Target, a leucine-rich repeat domain-containing protein from Bacteroides thetaiotaomicron: MDIPGSVTDLGKNTEVSTSQYEGWVFENCTNLSTITLHEGLKKLYVSTFSRCGVVSINIPTTVTDIPDYAFQECQNLERVTWHNGITQIGEAAFLRCRSLKAITIPTGVTVLRNNLFDECANLQYVTLHHNITEIQVRAFT

Starting minibinder: DPDSEFRFRFDPEDGWAEFRFSLDDGEVTVERAKGLRIELDEDPDGNYSLTLIAGNLVLIFPDMTEEQFKRLLKLFEEFLKPALEALRKAA

Co-folded model of the target and the binder:
Amino acid sequence: MDIPGSVTDLGKNTEVSTSQYEGWVFENCTNLSTITLHEGLKKLYVSTFSRCGVVSINIPTTVTDIPDYAFQECQNLERVTWHNGITQIGEAAFLRCRSLKAITIPTGVTVLRNNLFDECANLQYVTLHHNITEIQVRAFT
Amino acid sequence: DPDSEFRFRFDPEDGWAEFRFSLDDGEVTVERAKGLRIELDEDPDGNYSLTLIAGNLVLIFPDMTEEQFKRLLKLFEEFLKPALEALRKAA
């Protein structure tokens, strides 16, 4: 099955639950401020929430892979809550998350890929761990 | 030295130095006397925490055993080799 087309306008402060939209990509949903990712969600797609207006997001334990560009340009994103079962975070997954101030890298992630937090102008605290083996180009600003 | 807090020293000739550390473009640059501070803390259980402070960016590696800390230092040596060579030439 092909990935569904992007939803581009859900109105201001729209809330979306993934139980209704599993498999959808919400690229350019700038008015989307609240997203609930239900336990049982297995996969996020490339650019799933690129340019969304989300403020905070909780990654369910059933998701182990954050794909490339998943939260690119989420300019209002302040907080990511996730778990140590995540083993992959894609290239530029948080590129230009200008409101993100702190983040803790899951202990299952060993490579910080290209541009991961590039242009995160307010990022101040990054908690890492001893399993990191590689930090790629422009992983931090 | 007290076992709750101490500074990590990186210059064997002087016993310690302060370095500036930039992560722009994924490259590390080290400038003498500024910008990068390295702090190593040992907790009462003998575990280590390493903190790298580069301008406004603070990178924290918490709760490491001695063996885990040694492995991380190997990563730093590869990551910091060009900057260390530049510092030695300036001295």
């Amino acid at each position: 099955m092909d990935i569904p087309g992007s939803v581009t306008d859900l109105g201001k402060n729209t809330e979306v639950s993934t139980s209704q939209y599993e498999g959808w990509v919400f690229e350019n949903c700038t008015n989307l401020s609240t997203i609930t990712l239900h336990e049982g969600l297995k996969k996020l797609y490339v650019s799933t929430f690129s340019r969304c207006g989300v403020v905070s997001i909780n990654i369910p334990t059933t998701v182990t892979d954050i794909p490339d560009y998943a939260f690119q340009e989420c300019q209002n994103l302040e907080r990511v809550t996730w778990h140590n079962g995540i083993t992959q975070i894609g290239e530029a997954a948080f590129l230009r998350c200008r409101s993100l101030k702190a983040i803790t890298i899951p202990t299952g992630v060993t490579v910080l890929r290209n541009n991961l937090f590039d242009e995160c102008a307010n990022l101040q605290y990054v908690t890492l761990h001893h399993n990191i083996t590689e930090i790629q180009v422009r992983a931090f600003t | 030295d007290p076992d709750s807090e101490f500074r990590f020293r990186f210059d064997p000739e002087d016993g310690w130095a302060e370095f500036r550390f930039s992560l722009d473009d994924g490259e590390v640059t080290v400038e003498r006397a500024k910008g990068l501070r390295i702090e190593l803390d040992e907790d009462p259980d003998g575990n280590y925490s390493l903190t790298l402070i580069a301008g406004n960016l603070v990178l924290i590696f918490p709760d490491m055993t001695e063996e885990q800390f040694k492995r991380l230092l190997k990563l730093f040596e590869e990551f910091l080799k060009p900057a260390l060579e530049a510092l030695r030439k300036a001295a």

The site centers on the target's Y125–T127 strand and adjoining loops. Binder strand 6 pairs with this edge through backbone hydrogen bonds from V58 and I60, while L57 and L59 rest against target F140. Binder M64 and helix 1 residue Q68 meet target H130, and L75 meets I132. All structures and binding outcomes here are computational estimates, and none has been measured.

## Variant 1

Predicted engagement of the target by the D25W/G26V/Q68T variant wanes. No reliable binding mode emerges. Binder positions 25 and 26 had no stable target contact, whereas Q68 packed against and hydrogen-bonded to target H130, which the shorter threonine may not reach. The starting design remains the working design.

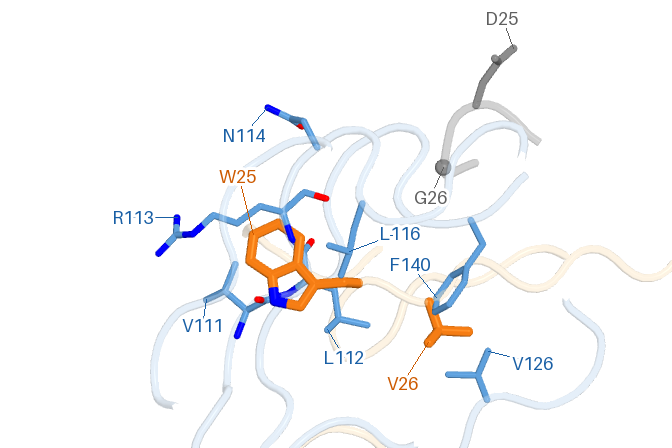
D25W and G26V, overlaid on the earlier pose near target R113, N114 and F140, with old side chains gray, new ones orange and target residues blue. The close-ups each come from a single predicted structure, whose polar contacts are dashed; the text counts only contacts that most of the models share.

## Variant 2

Introduced into the binder, A54L, V58F and F79Y give an improved predicted affinity. F58 keeps the strand pairing and offers target Y125 a larger, aromatic surface. Helix residue Y79 reaches target I135, where F79 had no lasting contact, and binder L57 gains target Q124. L54 stays off the interface. The added packing plausibly explains the gain, and all three substitutions are carried forward.

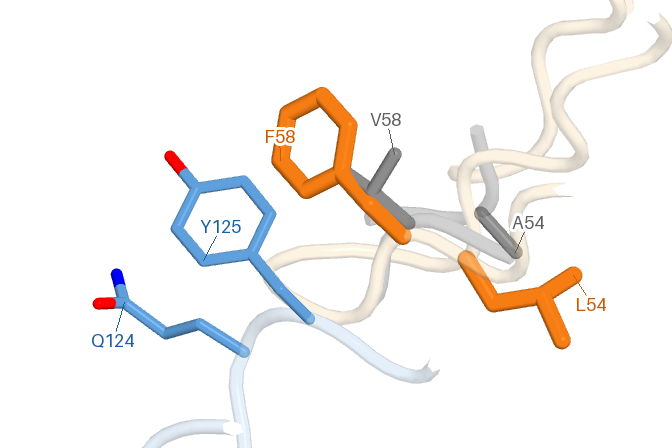
V58F and A54L with target Q124 and Y125.

## Variant 3

Here M64L, L75V and A83V are examined. Modelled binding is enhanced by them. L64 preserves the contact with target H130, and V83 makes none. The smaller V75 trades target I132 for E134 and I135 while keeping T133, and binder F61 picks up I132. This broader helix contact may outweigh the loss of Q68's hydrogen bond to H130. The variant becomes the working design.

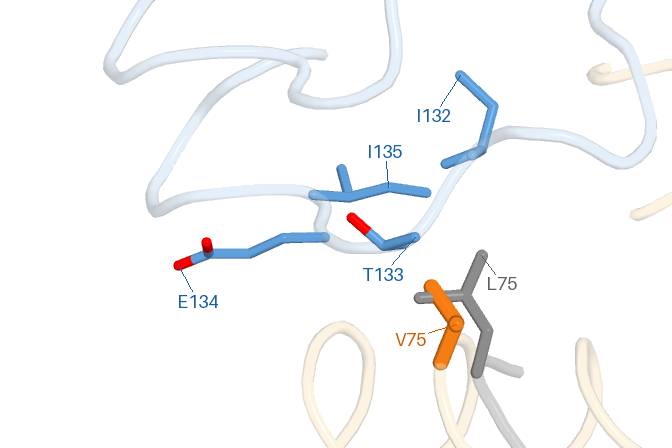
L75V with target I132, T133, E134 and I135.

## Variant 4

If the binder undergoes L64S, L72V and Y79I, its complex is expected to form far less readily. No dependable placement is found. Binder L64 covered target H130, L72 grazed that loop, and Y79 lay against I135. Shrinking all three may strip away too much nonpolar surface.

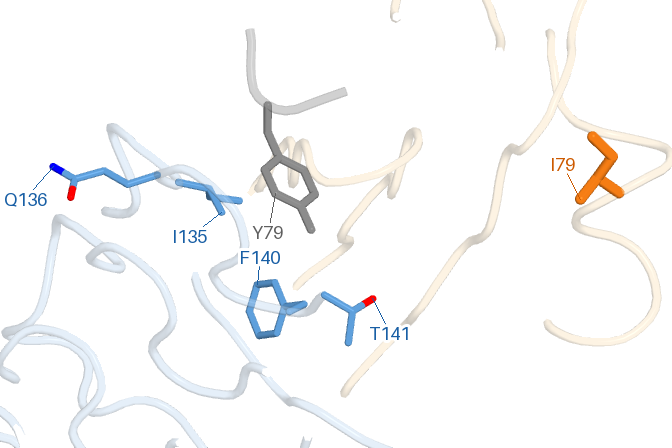
Y79I, overlaid on the earlier pose, with target I135, F140 and T141.

## Variant 5

Versus the working design, L59A/I60L/F61L is predicted to bind far worse. Its position on the target is unresolved. These residues form the center of the pairing strand: L59 touched target V126 and F140, I60 made backbone bonds, and F61 touched L128 and I132. Alanine and leucine at 59 and 61 may leave this hydrophobic patch underfilled.

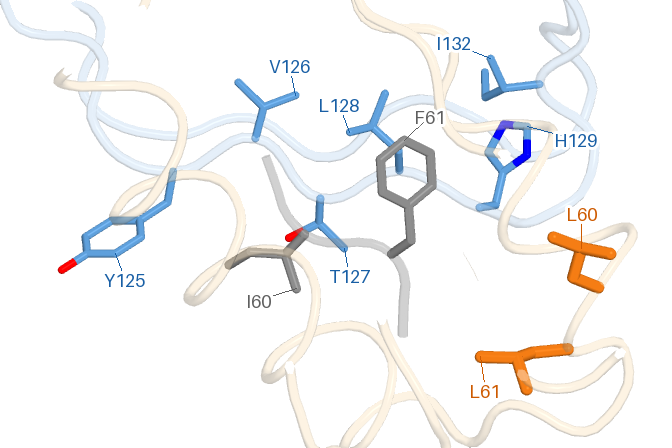
I60L and F61L, overlaid on the earlier pose, with target Y125–H129 and I132.

## Variant 6

Computed engagement by the L57F/F58W/L64Q variant falls sharply. The model finds no convincing arrangement. Larger rings may crowd the strand where L57 met target L123, Q124 and F140 and F58 met Y125, while glutamine makes the contact with H130 more polar.

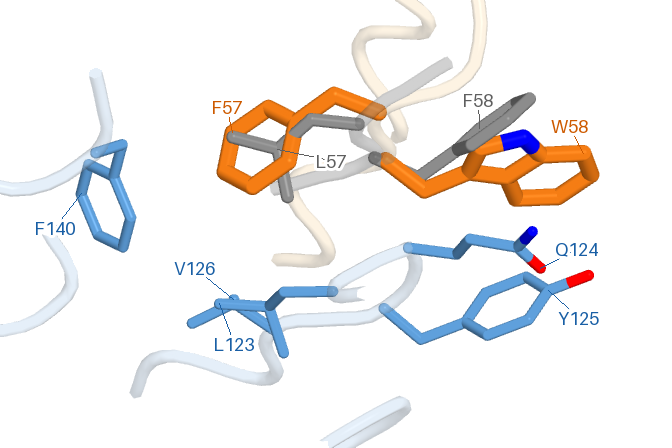
L57F and F58W with target L123–V126 and F140.

## Variant 7

With F58T and V83R, predicted affinity is compromised. T58 retains the backbone bonds and target Y125, and R83 makes no stable contact, but the binder shifts. Its L23, E27 and V28 now meet target H130, T133 and I135, respectively, while L64 and Q68 leave H130 and R71 loses a hydrogen bond to that residue's backbone. The new contacts apparently do not compensate.

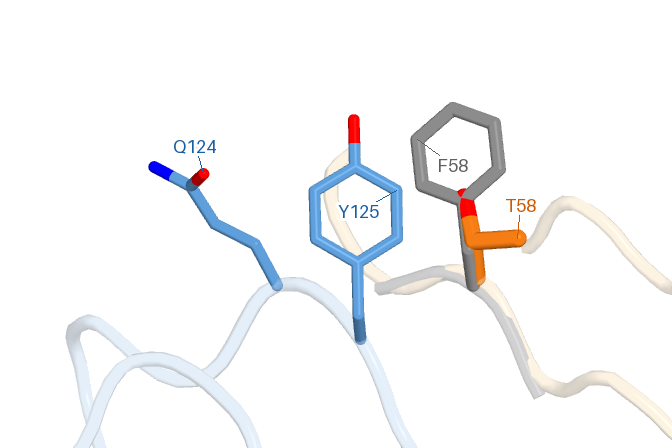
F58T with target Q124 and Y125.

## Variant 8

Here F58D, F61K and Y79F are examined. Predicted binding is greatly diminished by them. No trustworthy complex results. Charges replace the rings that lay against target Y125, L128 and I132, and burying them is probably costly. The effect of removing the Y79 hydroxyl near target I135 cannot be separated out.

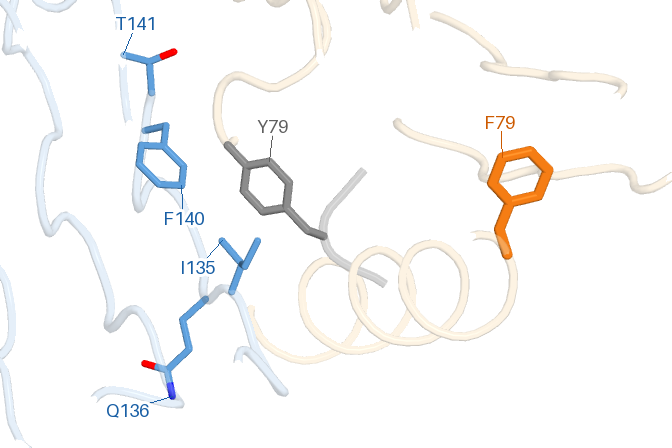
Y79F, overlaid on the earlier pose, with target I135, F140 and T141.

## Variant 9

If the binder takes F61H and L72V, the modelled complex forms much less readily. Its geometry is uncertain. Histidine is smaller and more polar than F61, and likely a poorer partner for target L128 and I132. Valine also shortens a side chain that only skimmed the H130 loop.

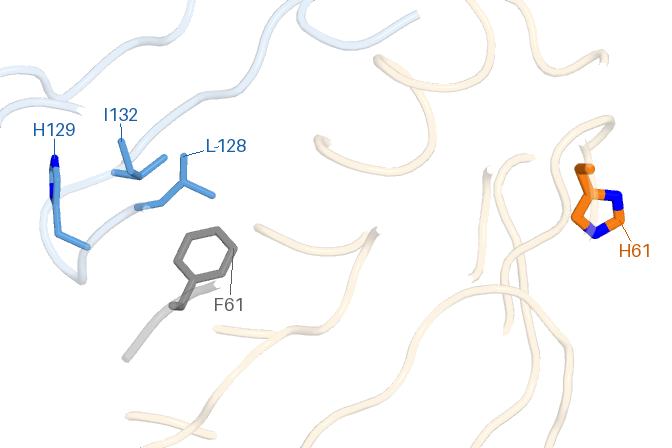
F61H, overlaid on the earlier pose, with target L128, H129 and I132.

## Variant 10

Relative to the working design, N56S/Q68F is expected to bind far more weakly. No clear binding mode is obtained. Binder loop residue N56 only brushed target L123 and Q124, whereas Q68 packed against H130. A rigid ring may fit poorly there, although the loop change could also matter.

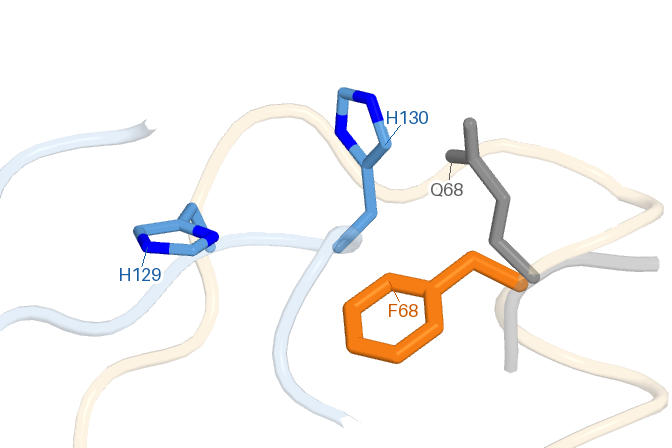
Q68F with target H129 and H130.

## Variant 11

Engagement by the D14N/F58S/Q68E variant is predicted to weaken. N14 lies off the interface, E68 adds a hydrogen bond to target H130, and S58 keeps the strand pairing. Target Y125 still touches position 58 and now also binder I60, but serine offers it much less surface than phenylalanine, which may account for the decline.

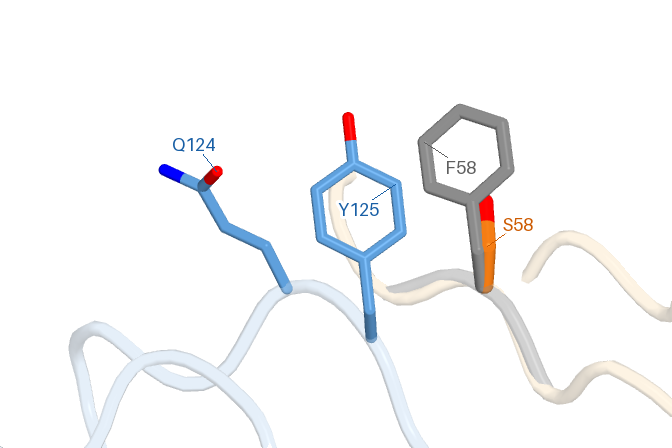
F58S with target Q124 and Y125.

## Variant 12

Together, L59V, P62I and L64Y give a severely reduced computed affinity. The binder cannot be placed with confidence. L59 touched target V126 and F140, P62 sat on T127, and L64 on H130. Losing proline may loosen the loop after the pairing strand, and tyrosine may be too bulky beside H130.

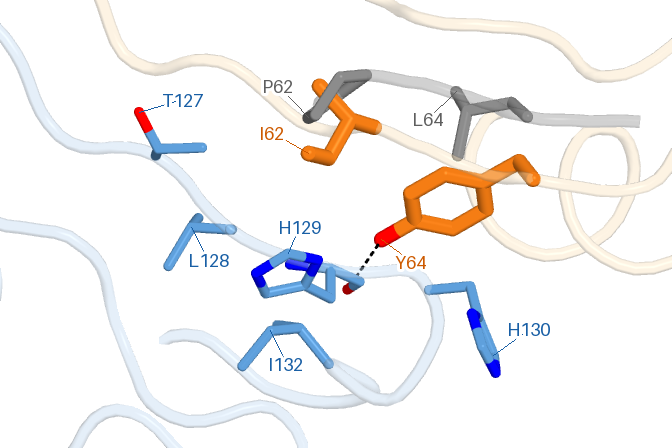
P62I and L64Y with target T127–H130 and I132.

## Variant 13

Here N56H, L57E and V75I are examined. Modelled binding is strongly diminished. No credible pose emerges. Glutamate would bring a charge to the nonpolar target residues L123 and F140, a likely penalty. The other substitutions enlarge side chains bordering target Q124 and T133–I135, with unknown individual effects.

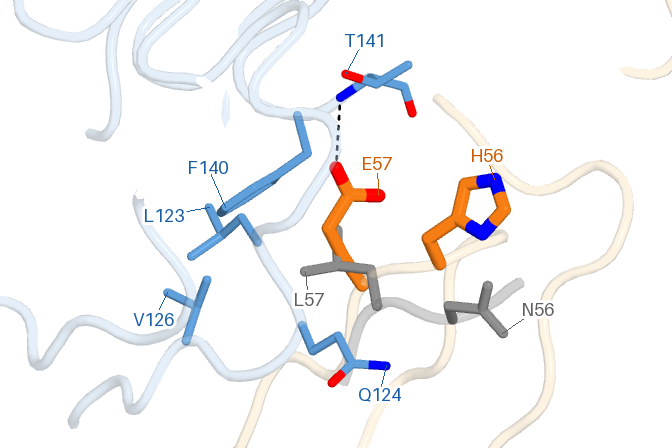
L57E and N56H with target L123, Q124, V126 and F140.

## Variant 14

If the binder undergoes L59V and L72M, its complex is predicted to form far more readily. V59, a β-branched residue well suited to strands, keeps target V126 and F140 and adds L128. Flexible M72 packs against H130, which L72 merely grazed. Neither substitution can be credited alone, but L59V also appeared in variant 12, suggesting that its companions caused that decline. Both join the working design.

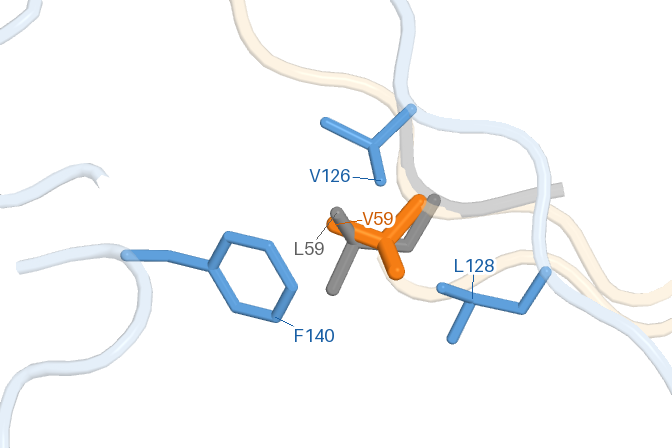
L59V with target V126, L128 and F140.

## Variant 15

Versus the working design, P44D/N47R/T65D binds about equally well in the prediction. None of these binder positions holds a steady target contact before or after, consistent with their tolerance of charge. The substitutions are not kept.

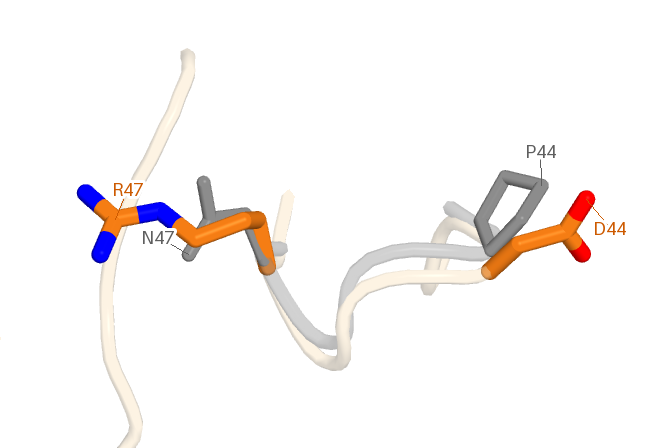
P44D and N47R, with no target residue near enough to draw.

## Variant 16

Predicted engagement by the L57M/F58V/V59I variant drops steeply. No well-defined complex is obtained. Valine withdraws the ring from target Y125, while methionine and isoleucine reshape the surface facing L123, V126, L128 and F140. The strand may therefore need a close fit as well as hydrophobicity.

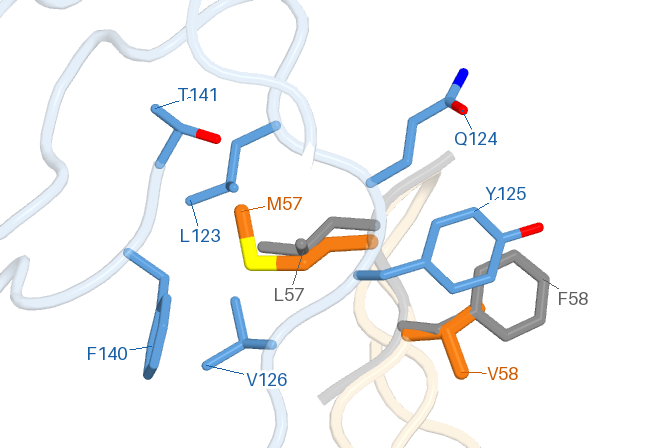
L57M and F58V with target L123–V126 and F140.

## Final design

Variant 14 is the best overall, with a confidently modelled interface and far better predicted binding than the start. It carries A54L, V58F, L59V, M64L, L72M, L75V, F79Y and A83V.

Final sequence: DPDSEFRFRFDPEDGWAEFRFSLDDGEVTVERAKGLRIELDEDPDGNYSLTLILGNLFVIFPDLTEEQFKRMLKVFEEYLKPVLEALRKAA

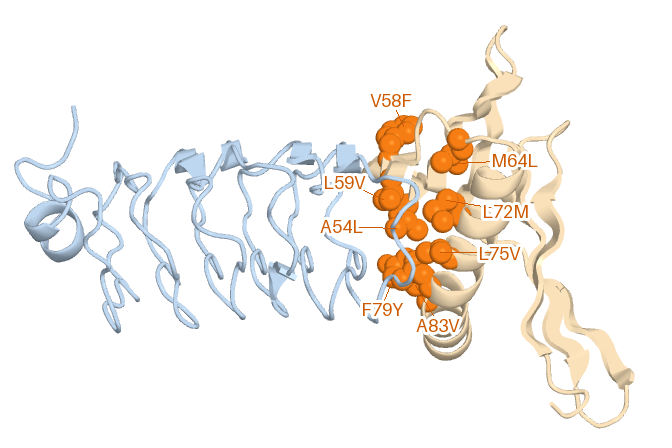
The final complex, with the target pale blue, the binder pale orange and side chains changed from the start as orange spheres.

The predictions favor a binder strand whose positions 58 and 60 pair with the backbone of target Q124, V126 and L128. Its preferred side chains are leucine at 57 and valine at 59 against target F140, phenylalanine at 58 against Y125, and phenylalanine at 61 against L128 and I132, followed by P62 on T127.

Target H130 is best served by binder L64, Q68 and M72. Further along the helix, compact V75 and aromatic F76 and Y79 gather around target I135, with Y79 also touching F140 and hydrogen-bonding to the T141 backbone.

The predictions disfavor variants with charged or polar residues at 57, 58 or 61, larger rings on the strand, or aromatic bulk at 64 or 68. Because every substitution was tested alongside others, these preferences are inferences from combinations.